# Side-chain swaps in a minibinder for a Chryseobacterium cupin

The target is a cupin domain-containing protein from Chryseobacterium.

Target sequence: MSTSINNYIVKTEQKEWQPLIEKGIHYEGIFVKSLKFDPEQNRSTTILLKFEPGASYPYHNHPAGEELFILEGDAVIAGGNLKKGDYLYTPPSFKHSVTSENGCIILFIVPEEVEIL

Starting minibinder: SEKVKEAVEILKKVADELADMSEEIPAGTALDLFWQAYEEAAKNLSKEEKLEILKALIEYFKESYEEAKGTPKEKTVKLFLKNSQIAYRWNQ

The two are predicted to dock like this:
Amino acid sequence: MSTSINNYIVKTEQKEWQPLIEKGIHYEGIFVKSLKFDPEQNRSTTILLKFEPGASYPYHNHPAGEELFILEGDAVIAGGNLKKGDYLYTPPSFKHSVTSENGCIILFIVPEEVEIL
Amino acid sequence: SEKVKEAVEILKKVADELADMSEEIPAGTALDLFWQAYEEAAKNLSKEEKLEILKALIEYFKESYEEAKGTPKEKTVKLFLKNSQIAYRWNQ
């Protein structure tokens, strides 16, 4: 078990998208796939998010920063227009929202829980 | 309170100005600028006072969204409404 790489591989196309729900709040038009779960925090620290056209995630902070990579589509983040292949690191206290007029899929690495304002 | 009323009036004006810029800046940029203004206007207020501001803003944006439908402002005002509702629920 502990020696097989297959215990660590995630075939994302074989996973189902789930509605994004945080603290009982349903984020309309945003879906999630968990890639890496942290049992100590009881949350996923690496995820895929899919934004349907017009979906938004509110203005927020990541206390330990955030890394993201655009896999499909485009998004407006922190005043920047990001598209497929773009990478962004947002350090702690660099607050922003995430919006996507045309829809997108983004890989997020979020070491600590988000703070919404 | 008077602090809450003043903050709400400032934030309504900021939101109106940002919505007027809907053809010049992306709706997501306007959203960030609005919340930066919210953070400044509310920085010394209690949690309860911040919730009062958000409640008043939600009511204002419901009206603004109805007026904005079919205009260039629609996307931006919709984001202001939806994200104010999320912030309210998150902070309760």

All structures and binding outcomes here are computational predictions, and none has been measured.

## Mutant 1

G28→N/L31→A, in helix 2 of the binder, is predicted to bind more weakly than the starting design, which remains the template. N28 packs against target T99, which glycine only grazed, but A31 loses the leucine's contact with target S97. Binder N83 also gives up its hydrogen bond to target S56. These losses may outweigh the added packing.

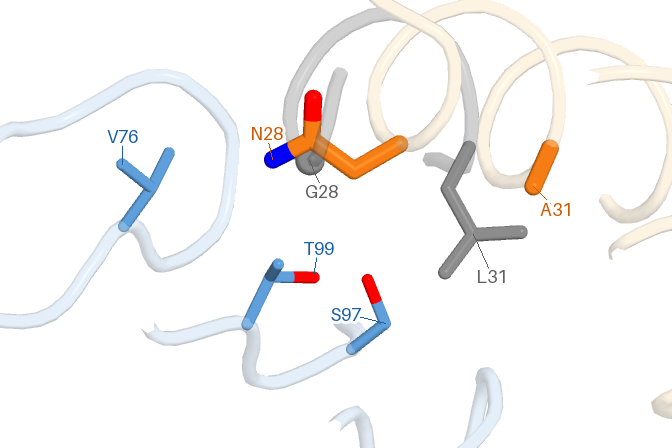
G28→N/L31→A near target V76, S97 and T99, with old side chains gray, new ones orange and target residues blue. Dashes in these pictures mark polar contacts in a single prediction; the discussion ignores those that don't recur across predictions.

## Mutant 2

W35→F/R89→I, in helices 2 and 4, gives a predicted gain and becomes the template. The smaller ring at 35 still lies against target Y59, and I89 meets target I25 as arginine did. Binder N83 trades its hydrogen bond to target S56 for one to the Y59 backbone. Isoleucine plausibly suits a nonpolar neighbor better than arginine does, but neither swap is tested alone.

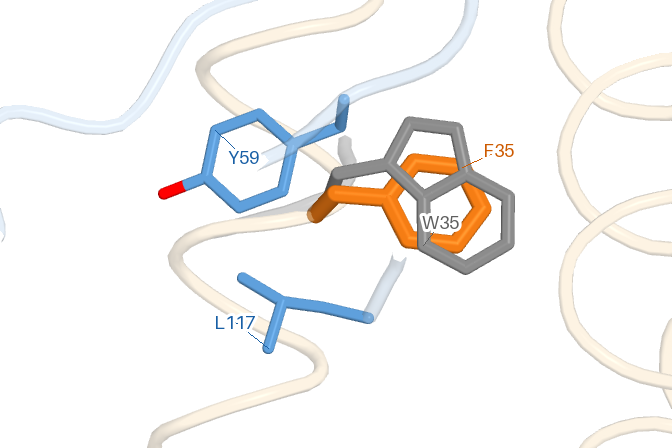
W35→F with target Y59 and L117.

## Mutant 3

Q36→S/W90→Y, in helices 2 and 4, underperforms in silico. Serine scarcely reaches target Y59, where glutamine packed. Y90 keeps target I25 and I116 but loses the tryptophan's contacts with K23 and V114. Both side chains shrink, and the reduced coverage probably accounts for the result.

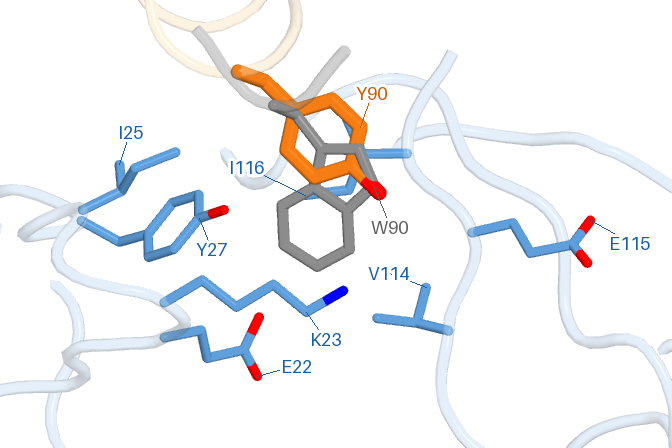
W90→Y among target K23, I25, V114 and I116.

## Mutant 4

The calculation favors F61→N/I89→Q, and both swaps enter the template. Position 61, in helix 3, has no lasting target contact with either residue. Q89 packs on target I25 just as isoleucine did, so that site does not demand a hydrophobic side chain. The contacts leave this gain unexplained.

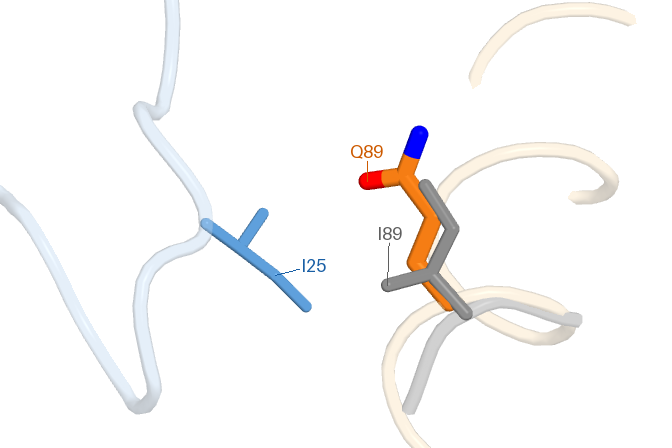
I89→Q beside target I25.

## Mutant 5

E24→G/L31→V/E39→Y/A87→Y outperforms the template in silico and replaces it. Position 24, in helix 1, stays off the interface, while V31 only brushes target S56 and S97. In helix 2, Y39 gives up the glutamate's salt bridge to target K95 and hydrogen bond to Y59, but packs on both and on L117.

In helix 4, alanine 87 hardly reached the target. Y87 now packs on target P58, Y59 and L117 and hydrogen-bonds to the Y59 backbone. Elsewhere, binder K82 gains a salt bridge to target E28, W90 bonds to target Y27, and N83 returns to target S56. Tyrosines covering the nonpolar patch are a likely source of the gain, although the four swaps cannot be separated.

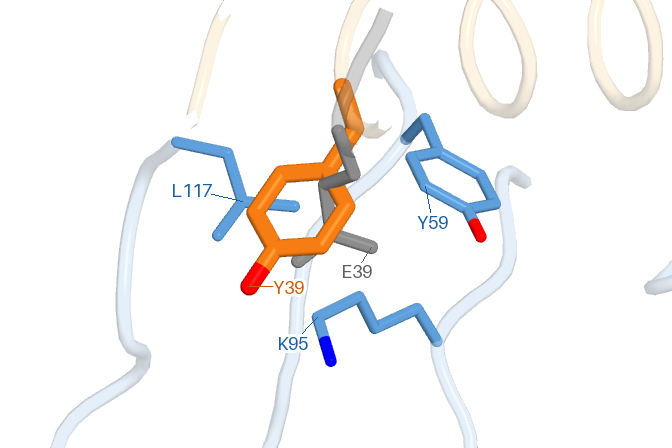
E39→Y with target Y59, K95 and L117.

## Mutant 6

Q36→W/I86→M brings a large predicted loss. W36 still packs on target Y59, and M86, in helix 4, adds target I25 to the isoleucine's partners, Y27 and P58. Binder W90 gains packing on target Y27 but leaves L117. Bulkier or more flexible neighbors may disturb the fit, though the contacts hardly explain so steep a drop.

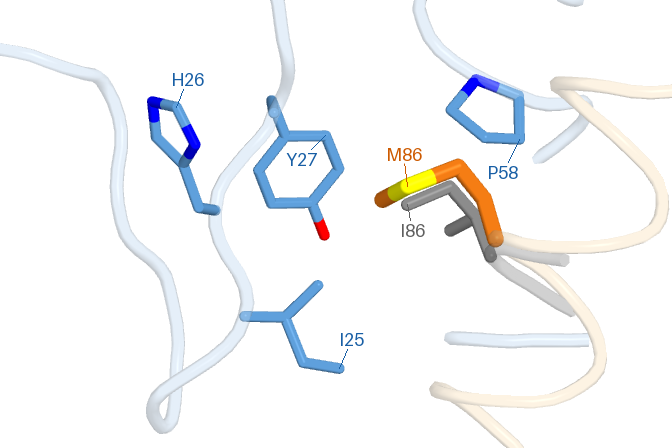
I86→M near target I25, Y27 and P58.

## Mutant 7

Y39→E/E67→K/I86→V/Y87→A is predicted to bind much more weakly. Position 67, in helix 3, is away from the target, and V86 keeps the isoleucine's contacts while adding target I25. E39 recovers the salt bridge to target K95 but leaves L117, and A87 forfeits the tyrosine's packing and hydrogen bond. Removing both rings largely reverses mutant 5, which supports the inference that they matter more than this charge pair.

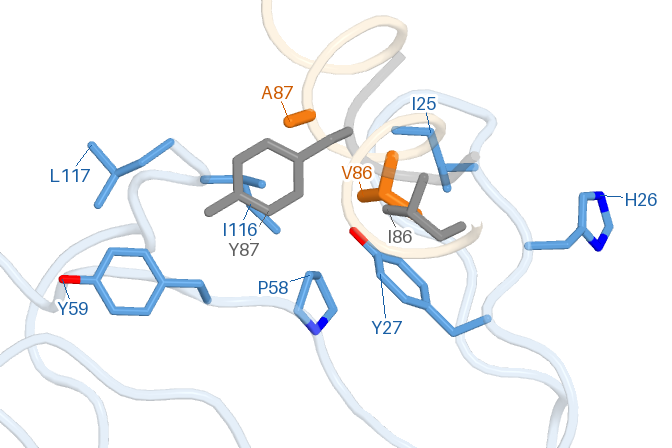
I86→V/Y87→A near target Y27, P58, Y59 and L117.

## Mutant 8

Q36→V/N91→W is disfavored by the calculation. Valine maintains the contact with target Y59. Near the end of helix 4, W91 keeps a hydrogen bond to the target L117 backbone and also packs on that residue, while binder W90 loses it. The new ring may simply take over its neighbor's contact.

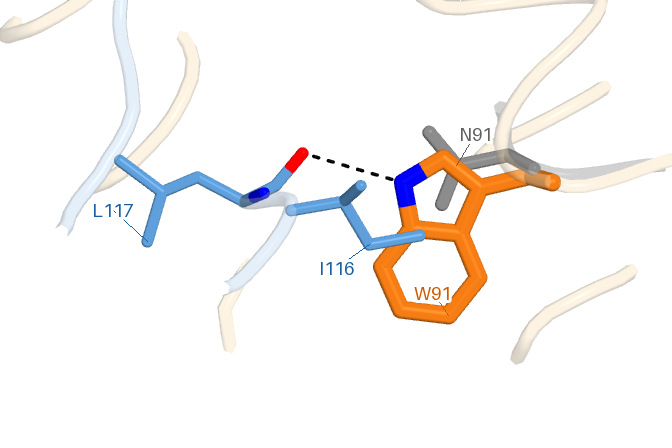
N91→W beside target I116 and L117.

## Mutant 9

F35→Y/L79→I/Y87→F/W90→Y underperforms by a wide margin in silico. Y35 stays on target Y59, but I79, in helix 4, loosens the leucine's contact with target S56. F87 packs well yet has no hydroxyl to bond to the target Y59 backbone. Y90 moves toward target K23 and I25, leaving Y27, P58 and L117. The salt bridge from binder K75 to target E101 also disappears. Conservative swaps can apparently add up to a substantial cost.

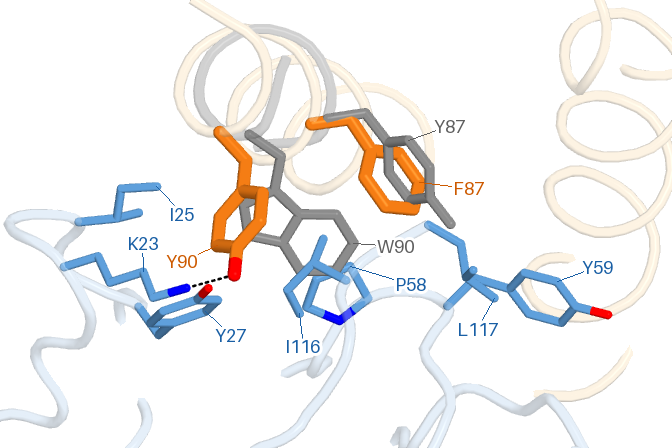
W90→Y/Y87→F near target K23, Y27, P58, Y59 and L117.

## Mutant 10

D32→E/F35→A, both in helix 2, produces a large predicted loss. E32 preserves the aspartate's hydrogen bonds to the side chain and backbone of target S97, and adds packing on A78 and H96. A35 still touches target Y59, but a methyl group covers far less than a ring. Either that lost surface or the longer, more flexible acid could be responsible.

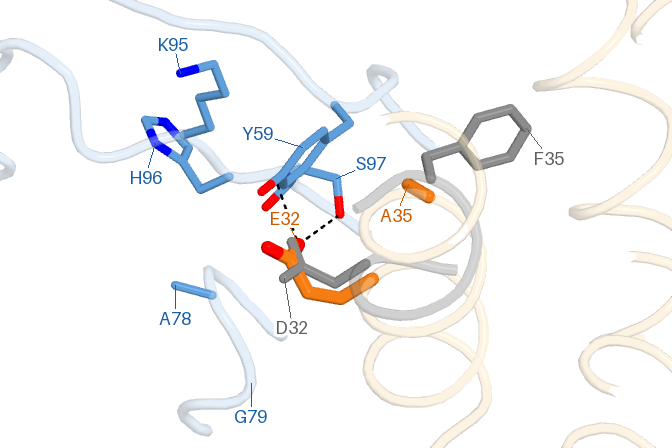
D32→E/F35→A near target Y59, A78, H96 and S97.

## Mutant 11

P26→V/Y39→F/K75→R/Y87→M is predicted to bind more weakly. V26, in a binder loop, packs on target V76, which proline only skimmed, and F39 retains the tyrosine's partners. R75, in helix 4, replaces the salt bridge to target E101 with packing and a backbone hydrogen bond. M87 loses target Y59 altogether. The extra loop contact seems insufficient to offset these changes.

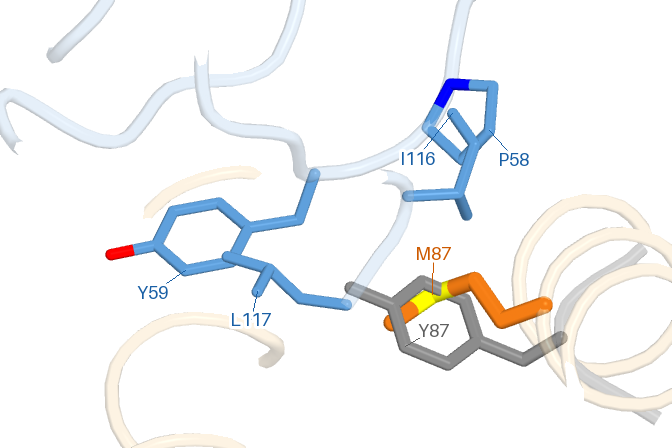
Y87→M near target P58, Y59, I116 and L117.

## Mutant 12

The calculation strongly disfavors D32→L/Q89→E. It finds no reliable bound arrangement, so the new contacts are unknown. Leucine cannot reproduce the aspartate's side-chain hydrogen bonding to target S97, and glutamate puts a charge where glutamine met nonpolar target I25. Either could contribute.

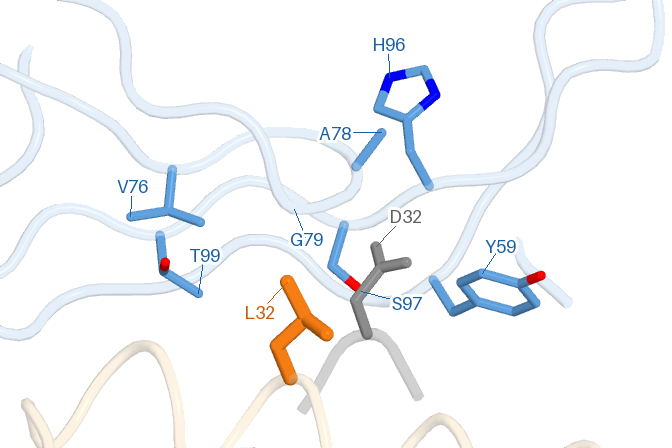
D32→L with target Y59, A78, H96 and S97.

## Mutant 13

D32→F/Y87→R gives a large predicted loss. F32 packs on target Y59, A78 and H96 but does not hydrogen-bond to S97. R87 reaches target L117 and its backbone while abandoning P58 and Y59, and binder W90 loses target Y27, P58 and L117. Both helices give up well-placed polar contacts, which the replacements apparently cannot make good.

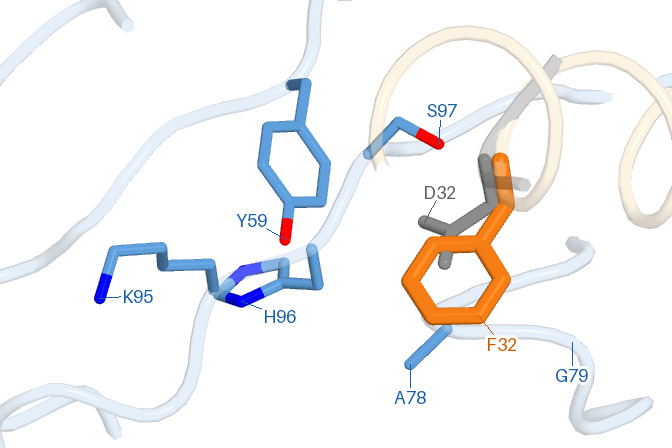
D32→F near target Y59, A78, H96 and S97.

## Mutant 14

With D32→S/F35→G, binding is predicted to be much weaker. Serine is polar but seems too short to maintain the bonds to target S97, and glycine leaves almost nothing against target Y59. Binder N83 also loses its bond to target S56. Glycine may additionally destabilize helix 2.

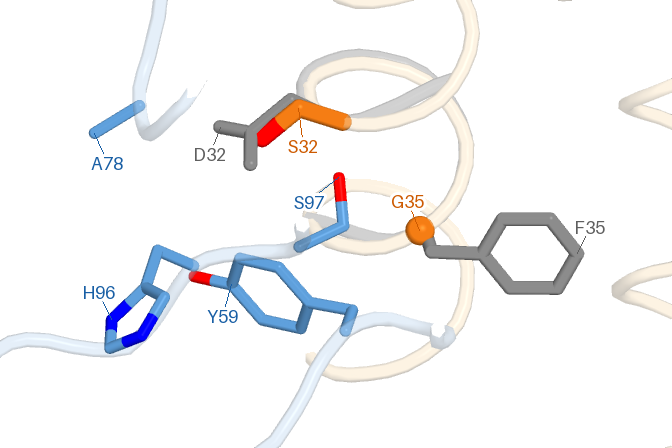
D32→S/F35→G near target Y59, H96 and S97.

## Mutant 15

Y39→F/K82→E falls far behind the template in silico. F39 still packs on target Y59, K95 and L117, although binder W90 loses L117. In helix 4, the charge reversal at 82 removes the salt bridge to target E28 and could repel that acid. This is the more obvious explanation, but a role for the missing tyrosine hydroxyl is not excluded.

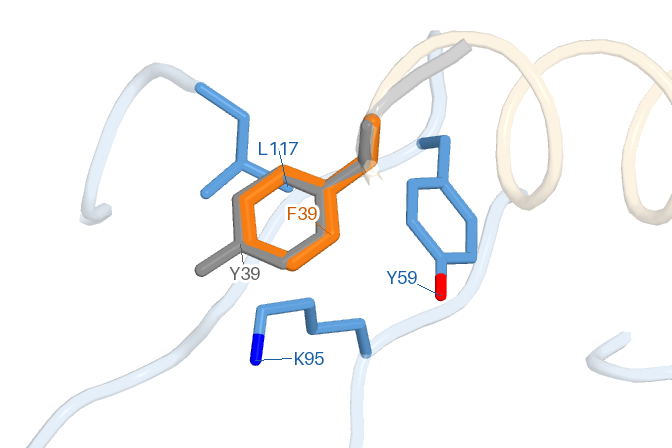
Y39→F with target Y59, K95 and L117.

## Mutant 16

F35→W/L79→Q is strongly disfavored by the calculation. Tryptophan again packs on target Y59, while Q79 exchanges the leucine's packing on target S56 for a hydrogen bond to the G54 backbone. Binder W90 loses target L117. Together with mutant 2, this suggests that phenylalanine fits 35 better, though both comparisons include a second swap.

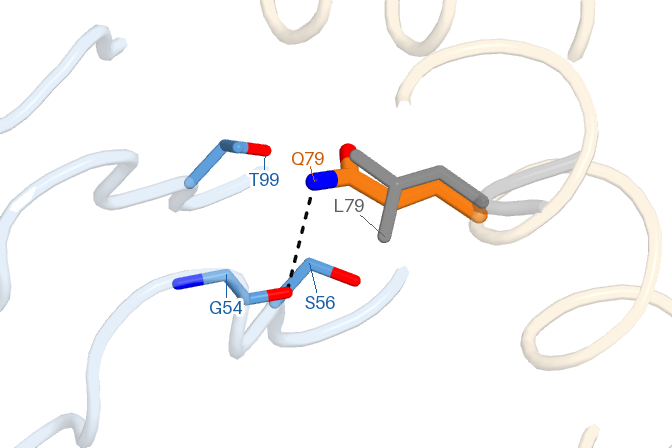
L79→Q near target G54, S56 and T99.

## Mutant 17

F35→R/N91→P leads to a large predicted loss, and the complex cannot be modelled with confidence. Arginine brings a charge to the site where phenylalanine covered target Y59. Proline may distort the end of helix 4, where asparagine bonded to the target L117 backbone. Both explanations rest on chemistry alone.

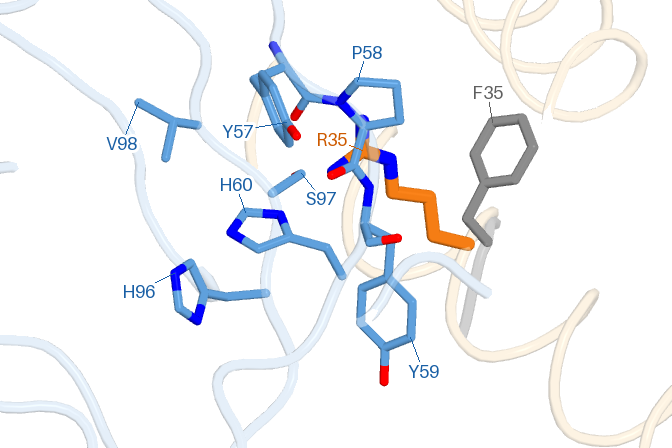
F35→R laid onto the template's pose, near target P58, Y59, H96 and S97.

## Mutant 18

D32→A/Y39→F/L79→S/N83→R is predicted to bind far more weakly, with no trustworthy pose. Alanine removes the carboxylate that bonded to target S97, and F39 drops a hydroxyl. Serine shortens the side chain that lay on target S56, while arginine may crowd the asparagine's site beside target S56 and P58. No single cause can be assigned.

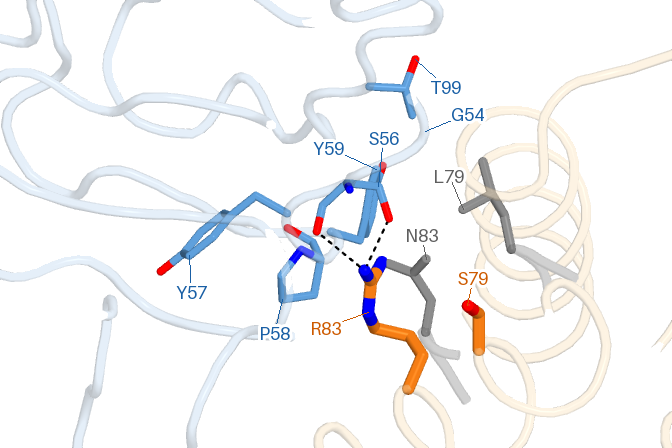
N83→R/L79→S near target G54, S56, P58 and Y59.

## Mutant 19

N83→H/W90→Y markedly underperforms in silico, leaving the template unchanged. H83 retains the hydrogen bond to target S56 and the packing on P58. Y90 keeps target I116 but, as in mutant 9, exchanges Y27, P58 and L117 for K23 and I25. Every mutant with Y90 is disfavored, suggesting that the larger indole suits this pocket, although the swap never occurs alone.

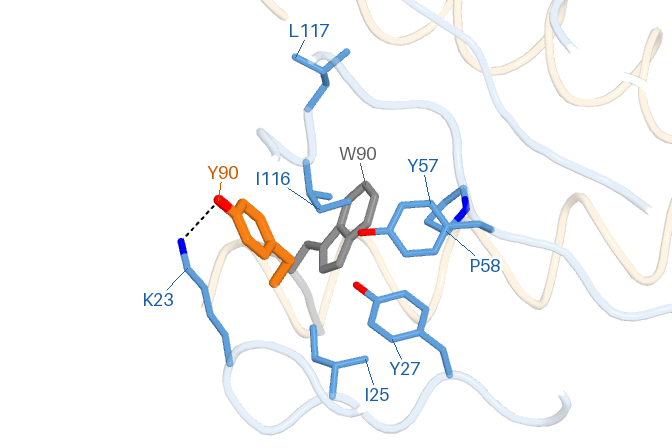
W90→Y among target K23, I25, Y27, P58, I116 and L117.

## The final design

Mutant 5 is the best overall, with a confidently modelled interface and a large predicted gain over the start. It carries E24→G/L31→V/W35→F/E39→Y/F61→N/A87→Y/R89→Q.

Final sequence: SEKVKEAVEILKKVADELADMSEGIPAGTAVDLFFQAYYEAAKNLSKEEKLEILKALIEYNKESYEEAKGTPKEKTVKLFLKNSQIYYQWNQ

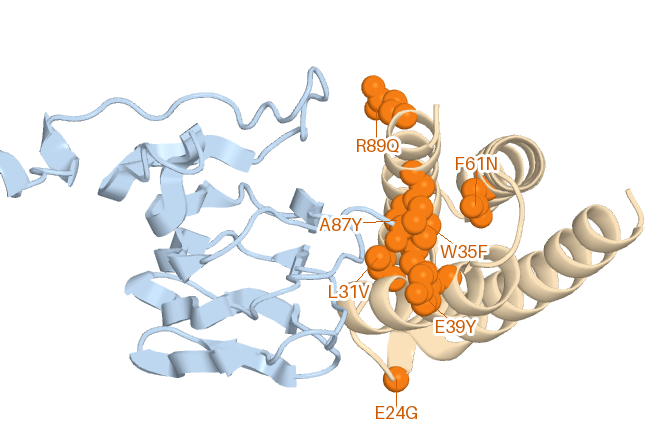
The whole final complex, with the target pale blue, the binder pale orange and side chains that differ from the start as orange spheres.

## What the target wants

The predictions favor a binder whose helices 2 and 4 surround target P58, Y59 and L117 with aromatic side chains. Because every mutant combines swaps, the preferences at individual positions are inferences.

On helix 2, they favor a short acid, D32, hydrogen-bonded to target S97, with F35, Q36 and Y39 against target Y59. On helix 4, Y87 supplies both a ring and a bond to the target Y59 backbone, while W90 spans target Y27, P58, I116 and L117. Binder L79 and N83 meet target S56, I86 packs on target Y27 and P58, and N91 bonds to the target L117 backbone. Positive charges at binder 75 and 82 complement target E101 and E28, respectively.

The calculations argue against replacing binder D32, shrinking the rings at 35, 87 or 90, making 79 polar, or putting an acid at 82. Extra bulk is no dependable remedy either: mutants with tryptophan introduced at 35, 36 or 91 are all predicted to bind more weakly.